User: The target is a 3-keto-disaccharide hydrolase domain-containing protein from the PVC group, possibly just one domain: MTAKNADAWKDGKVDERGFLRCGTTSKELFKDYTLHLEFLLPFKPFARGQGRANSGVYHQDRYEVQVLDSFGLKGENNECGGIYTISAPKVNLCYPPLQWQTYDVEFTAARFDAQGQRTAPARITVRHNGILIQDNVDLPHTTTSSGIKTITDTPGPFQLQEHGNPVYYRNIWVVVK

The starting design is a 63-residue minibinder: MKLSKKQKEQLKKFIKKYGSPEEAIEFFLAYVELRENPTPENIKKIIKALKKIKDIFKELKEI

Predicted starting complex, target first:
């Protein structure tokens, strides 16, 4: 699946430059994978905090890796590269707005036994602009704006969150494990 | 504004991207100041600096 194919995204909107606008979910569902994507933040000089170029990459539409204009900030769990309420990035690698940035992700879905009991949480490793920021982090619960609120033995889509900001994505590559 | 350890690492990576440490440091500090005080003058300064980054000229028309 790639960003170049708008048909891979539910009601996907690709602009004249060929970039996918946030506010969509993938049609395909995933369990274990590696993901590469690039994102482009608008310059919003009057916006503050969570209102400043906010989007997010939701894994299985359950777990968010935050996308936000965090250039110059401390790098908290609710800032770019953070996993909301779970883990702050090891280092804030956010570029200033209007620069293409990358996430490279390894994701393993939660594991379940034959009786449907969870035996391991989902786990995620994230590199931001090539640098490790989340190192095999356990994902014990869904995040606040996820579309899927329960953790079950089912695959889920990517969500590229709409939050009132024109954030764009390109070069999305998924390798199923 | 005192820079955290995480902010210092971000600055180091950003300097490498600019190729000019002095200009990159000036831009970083100006951007941090903009967060506190987004005056027309500070915004114009930041827009001008963003245009110096070769890969973003087309994207600036999207503002």

Where does it sit?

Model: Its three helices cover a site made mostly of target loops, with hydrophobic Phe43, Phe46, Phe71 and Pro96 alongside charged Arg52 and Asp69. Every structure and outcome here is computed, and none comes from an experiment. Each mutant is built on and compared with the best design so far, called the reference.

User: What does F27Y do?

Model: F27Y is computed to be unfavorable. Binder Phe27, on helix 2, rests against target Phe71 and Pro96, whereas the mutant has no reliable placement. The added hydroxyl may be costly to bury in this nonpolar patch.

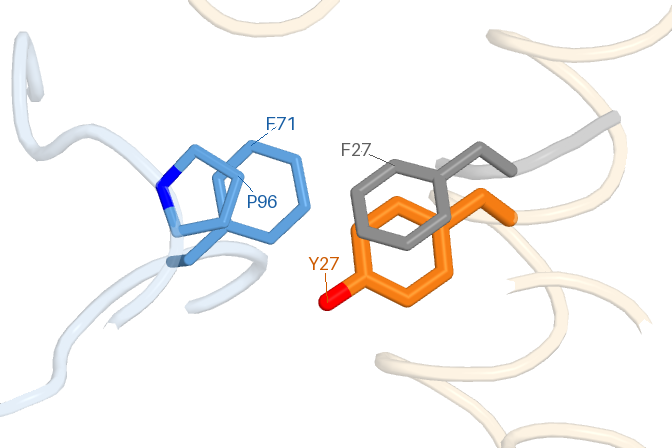
F27Y, with the old side chain gray, the new one orange, and target Phe71 and Pro96 blue. In every panel, a dashed line is a polar contact in that particular model; the text follows the consensus of the predictions, so the two can differ.

User: And I53T?

Model: I53T gives a better predicted binder and becomes the reference. Either side chain at this helix 3 position touches target Gln99, and the smaller, polar threonine may suit that polar neighbor. Elsewhere, binder Arg35 gains contact with target Ser70, while helix 1 sheds some contacts.

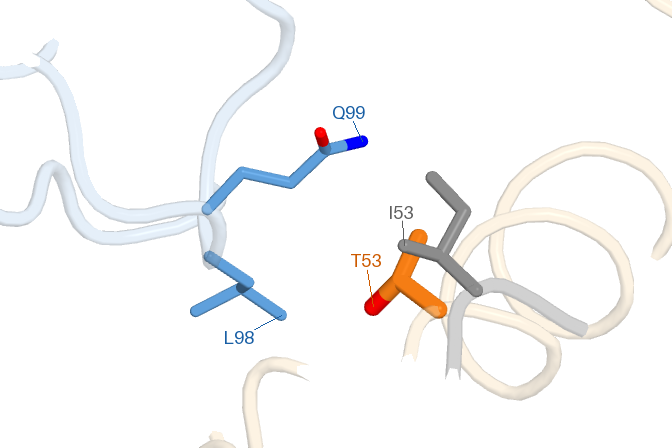
I53T beside target Leu98 and Gln99.

User: What about K13Q+Y18Q+F28Y?

Model: This is a far poorer predicted binder. In the reference, binder Lys13 touches target Leu93 and Ile131, binder Phe28 meets target Phe71 and Gly72, and binder Tyr18 has no lasting contact. The mutant cannot be placed confidently, and no single edit can be blamed.

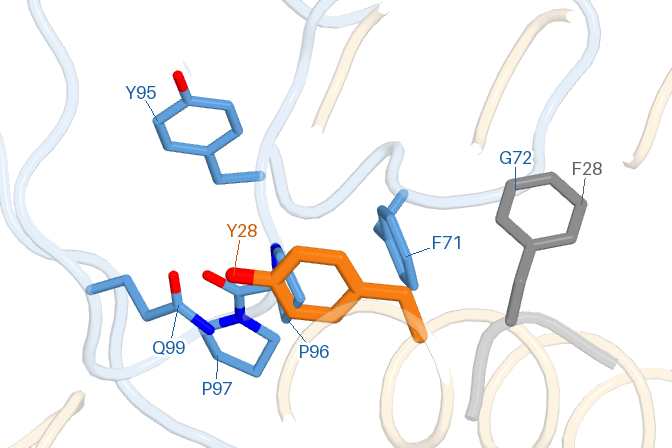
F28Y overlaid on the reference pose, near target Phe71, Gly72 and Pro96.

User: How does R35L+I43V fare?

Model: The pair is computed to be unfavorable. Binder Arg35 forms a salt bridge with target Asp69 and hydrogen bonds to the target backbone at Asp69 and Phe71. Leucine still packs nearby but can make none of these bonds. Binder Val43 keeps isoleucine's contacts with target Pro45 and Phe46, so losing arginine is the likelier cause.

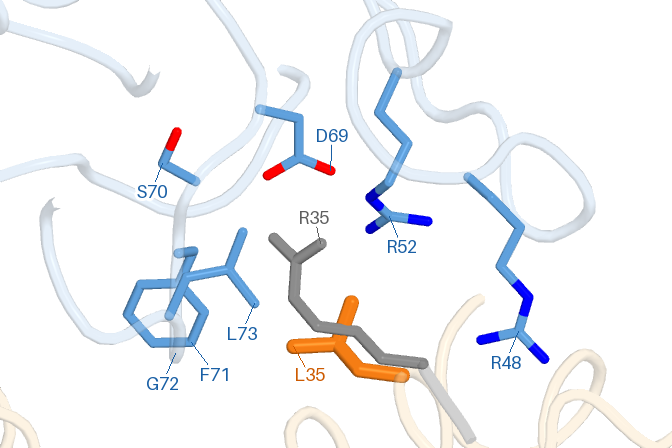
R35L among target Arg52, Asp69, Phe71 and Leu73.

User: What happens with Y31I?

Model: Y31I is computed to be strongly unfavorable. Binder Tyr31 lies against target Phe43, Phe71 and Pro97 and hydrogen bonds to target Arg52 and Asp69. Isoleucine offers neither ring nor hydroxyl, which probably explains why no dependable pose emerges.

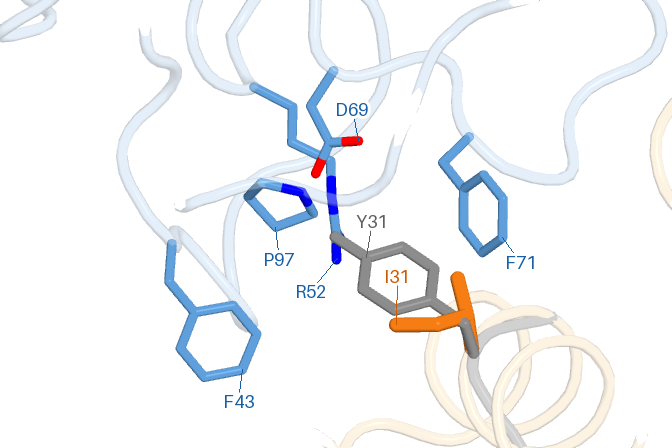
Y31I with target Phe43, Arg52, Asp69, Phe71 and Pro97.

User: And Q7T+Q10G+R35Q?

Model: That mutant is a much poorer predicted binder, with an uncertain pose. Binder Gln7 and Gln10 hydrogen bond to the target backbone at Gly72, and Gln10 also at Asn92 and Cys94. The edits put those bonds and the Arg35 salt bridge at risk, and glycine may weaken helix 1. Their effects cannot be separated.

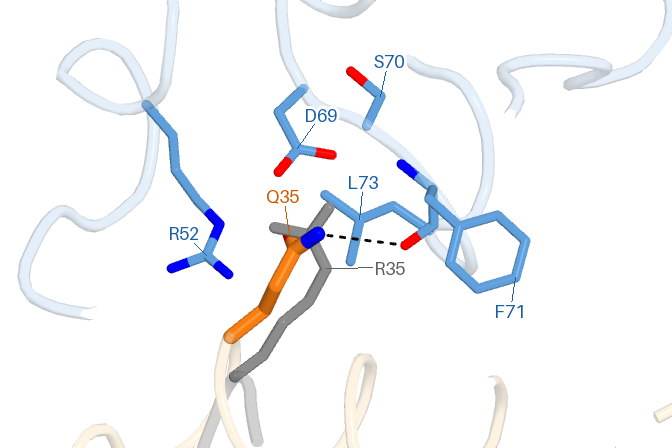
R35Q near target Arg52, Asp69 and Phe71.

User: What of E9W+F28Y+E36Y?

Model: It is a poorer predicted binder. Binder Trp9 leans on target Val91, which glutamate only grazes, and binder Tyr28 keeps the contacts with target Phe71 and Gly72. Binder position 36 loses its backbone hydrogen bond to target Arg48, a possible but unisolated cause.

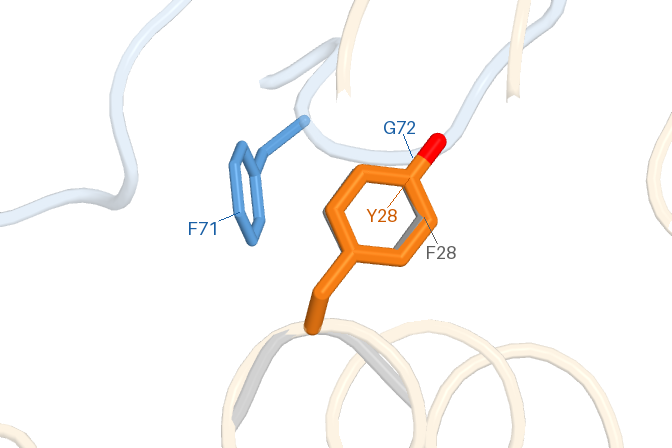
F28Y against target Phe71 and Gly72.

User: How about I43P+D55G+E62S?

Model: Together they are computed to be highly unfavorable. Binder Ile43 touches target Pro45 and Phe46, binder Asp55 touches target Gln99, and binder Glu62 has no steady partner. The mutant lacks a trustworthy pose, perhaps because proline and glycine destabilize helix 3.

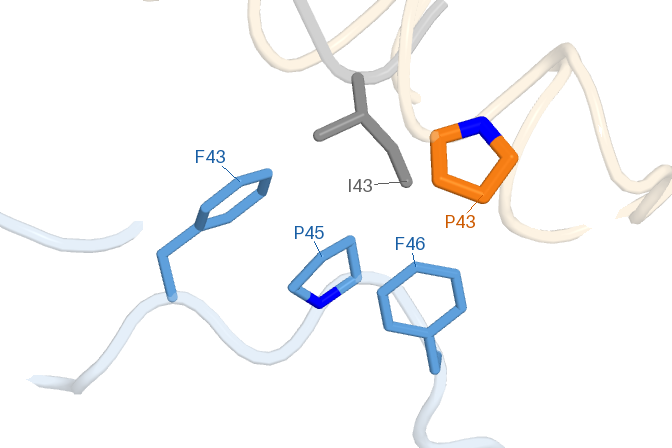
I43P beside target Phe43, Pro45 and Phe46.

User: What does Q10N+D55E+E62R do?

Model: It is computed to be favorable, and all three edits join the reference. Binder Asn10 keeps glutamine's hydrogen bonds to the target backbone at Gly72, Asn92 and Cys94 with a shorter side chain. Binder Glu55 gives up the contact with target Gln99, and position 62 still has none. Binder Lys6 gains contact with target Gly75, and binder Leu50 with target Leu98. The helices may seat better, though no one edit earns the credit.

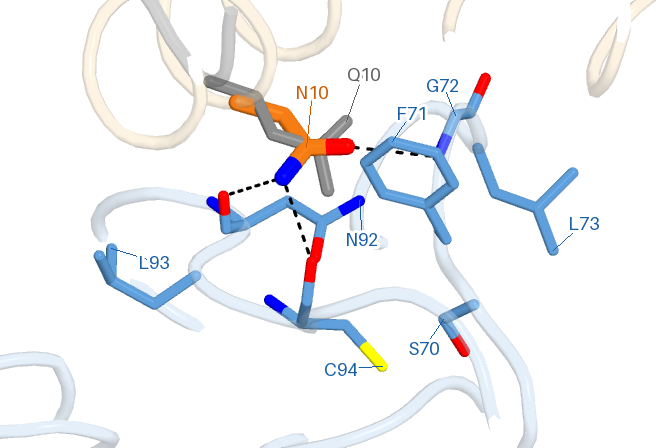
Q10N with target Gly72, Asn92 and Cys94.

User: And I56L?

Model: I56L makes a far poorer predicted binder. Neither residue steadily touches the target, although binder Leu50 loses its contact with target Leu98. The contacts do little to explain so large a drop.

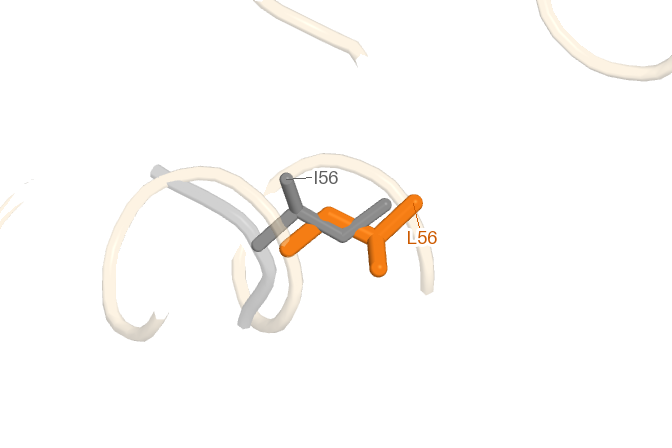
I56L, with no target residue close enough to draw.

User: What about E9R+K54V?

Model: This pair is computed to be very unfavorable. Binder Arg9 stays against target Val91, but Val54 loses the backbone hydrogen bond that binder Lys54 makes to target Gln99 and only brushes that loop. Binder Asn10 also loses its bond to target Gly72, suggesting that both helices 1 and 3 loosen their hold.

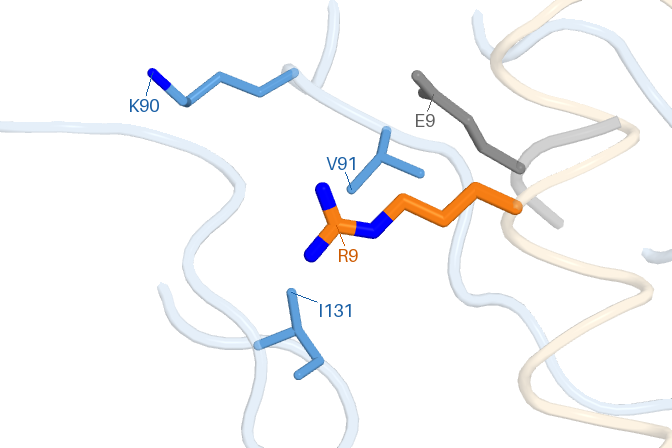
E9R near target Lys90, Val91 and Ile131.

User: How does E9V+N10K fare?

Model: The result is a much poorer predicted binder that cannot be placed reliably. Binder Glu9 touches target Val91, while binder Asn10 bonds to the target backbone. Lysine cannot both donate and accept hydrogen bonds as an amide does, a plausible cause, though E9V may contribute.

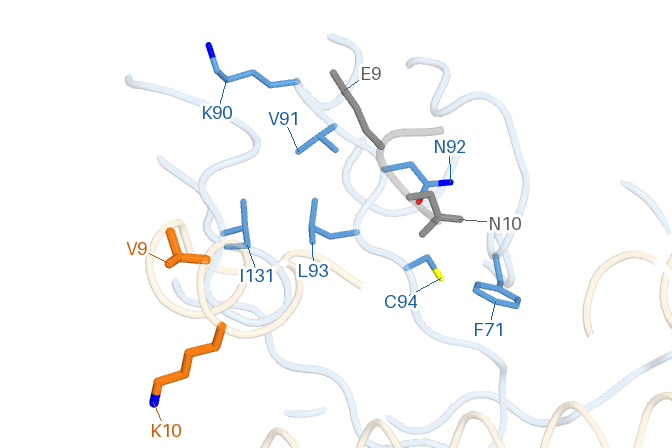
E9V+N10K overlaid on the reference pose, near target Val91, Asn92 and Cys94.

User: What happens with L50I?

Model: L50I is computed to be strongly unfavorable. Binder Leu50 nestles against target Phe43, Pro97 and Leu98, and its backbone bonds to target Gln99. Isoleucine is the same size but yields no convincing pose, suggesting that branching next to the backbone fits badly here.

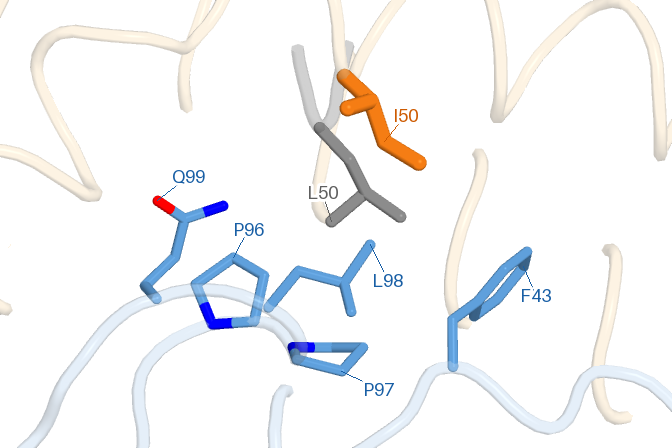
L50I overlaid on the reference pose, with target Phe43, Pro97, Leu98 and Gln99.

User: And I43M?

Model: I43M is a far poorer predicted binder. Binder Ile43 sits on target Pro45 and Phe46, whereas the mutant's placement is uncertain. A long, flexible methionine may fit these rings less well than a compact, branched residue.

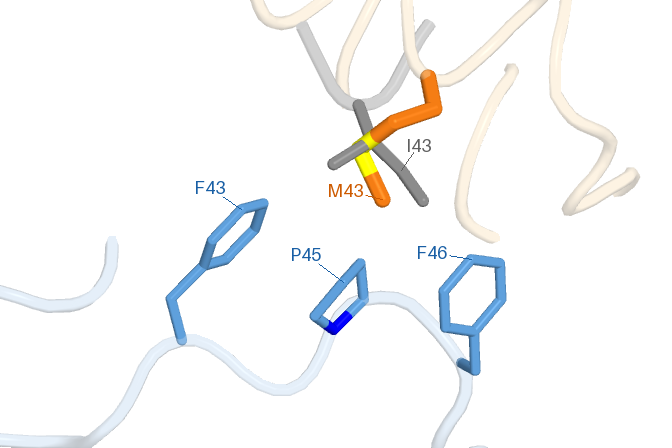
I43M beside target Phe43, Pro45 and Phe46.

User: What of F28Y+I43V?

Model: This is a better predicted binder and the new reference. Binder Tyr28 still meets target Phe71 and Gly72, and binder Val43 still meets target Pro45 and Phe46. New hydrogen bonds link binder Asn10 to the target backbone at Leu73 and Lys74, and binder Lys17 to that at Asn129, while binder Lys6 loses some contacts. Both edits also appear in poorer mutants, so a losing combination need not condemn each member.

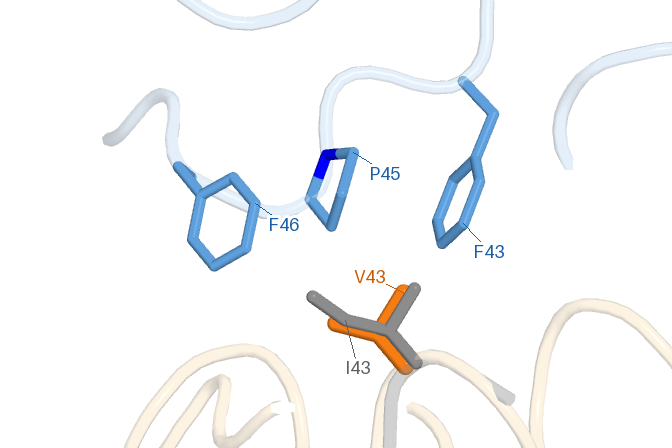
I43V with target Phe43, Pro45 and Phe46.

User: What does R35L do alone?

Model: On this reference it is computed to be very unfavorable. Binder Leu35 keeps the backbone bond to target Arg48 and touches target Arg52 and Leu73, but the salt bridge to target Asp69 and the neighboring hydrogen bonds vanish. Hydrophobic contact apparently cannot replace that polar network.

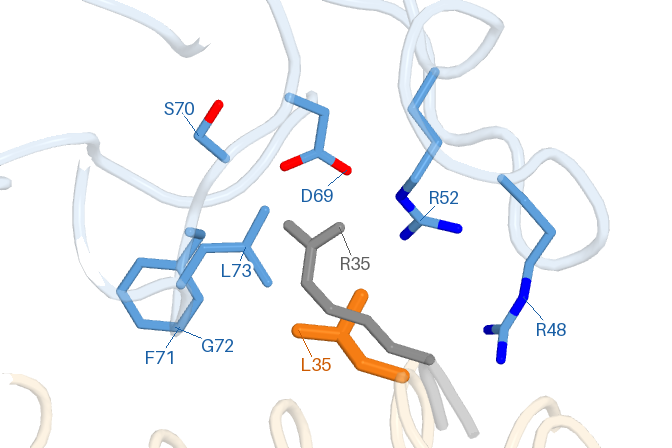
R35L among target Arg48, Arg52, Asp69 and Leu73.

User: How about K6D+R35F?

Model: It is a much poorer predicted binder, without a reliable pose. Binder Lys6 touches target Lys74 and bonds to the backbone of target Lys90, which aspartate may not manage. Phenylalanine cannot supply the salt bridge of binder Arg35, and either loss could matter.

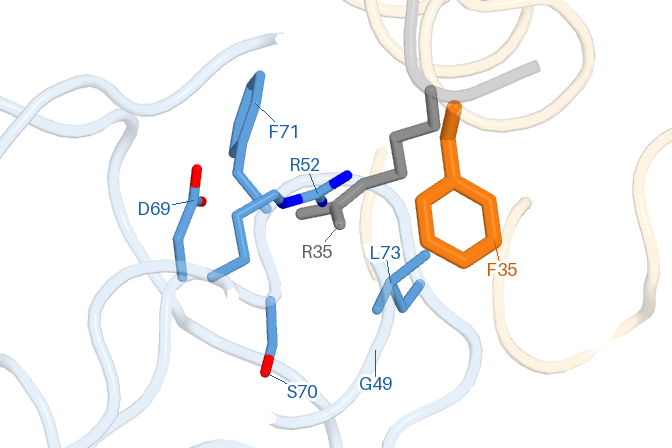
R35F near target Arg52, Asp69 and Phe71.

User: And L50M?

Model: L50M is computed to be highly unfavorable. Binder Met50 touches target Phe43 and Leu98 but loses leucine's contact with target Pro97 and the backbone bond to target Gln99. Together with L50I, this suggests that shape matters here beyond hydrophobicity.

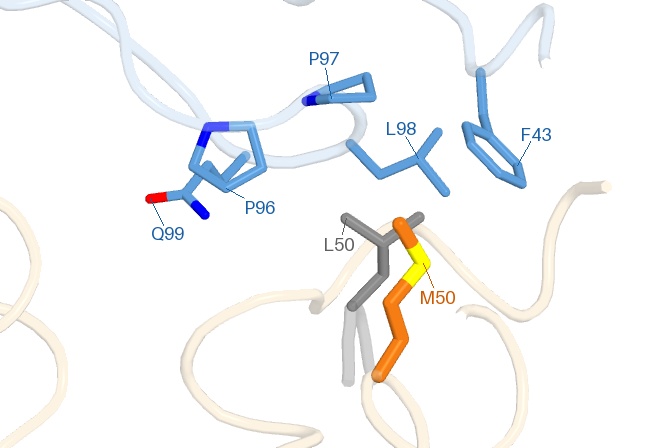
L50M with target Phe43, Pro97, Leu98 and Gln99.

User: What about E26K?

Model: E26K is computed to be favorable and is carried forward. Neither residue at this helix 2 position steadily touches the target, though binder Leu50 gains contact with target Pro96. The charge reversal may act indirectly, but the contacts leave the reason open.

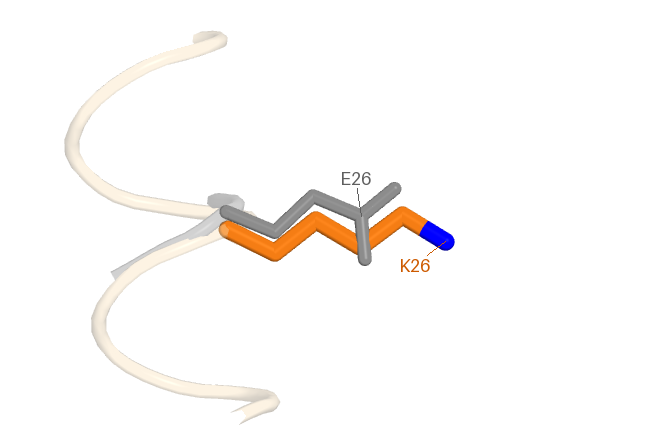
E26K, with no target residue near enough to show.

User: Which design comes out best?

Model: The one carrying Q10N+E26K+F28Y+I43V+I53T+D55E+E62R, a far better predicted binder than the start, with a confidently modelled interface: MKLSKKQKENLKKFIKKYGSPEEAIKFYLAYVELRENPTPENVKKIIKALKKTKEIFKELKRI

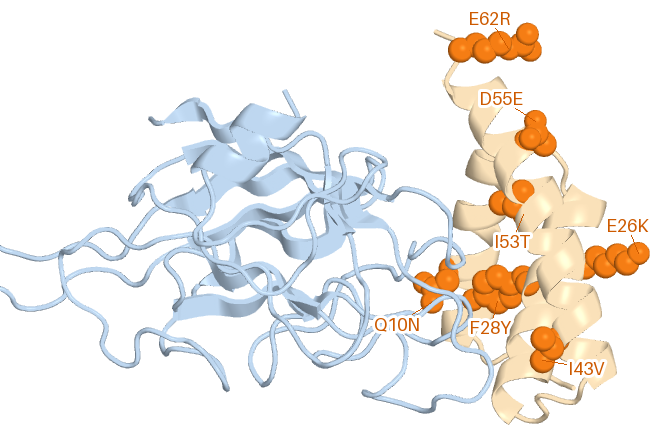
The final complex, with the target pale blue, the binder pale orange and the changed side chains as orange spheres.

User: What does this target want from a binder?

Model: The predictions favor hydrophobic cover over target Phe43, Phe71, Pro96 and Pro97, held by well-placed polar groups. On binder helix 2, that means phenylalanine at 27, an aromatic ring at 28, tyrosine at 31 to combine packing with hydrogen bonds, and arginine at 35 to pair with target Asp69. On helix 1, they favor an amide at 10 to bond with the target backbone. On helix 3, they favor compact valine or isoleucine at 43, leucine at 50, and threonine over isoleucine at 53, beside target Gln99.

They disfavor replacing binder Tyr31 or Arg35, adding a hydroxyl at 27, lengthening 43 or reshaping 50. Proline and glycine within the helices look risky, though they appear only in combinations. Binder positions without steady target contact count too: the predictions prefer lysine to glutamate at 26, and isoleucine to leucine at 56.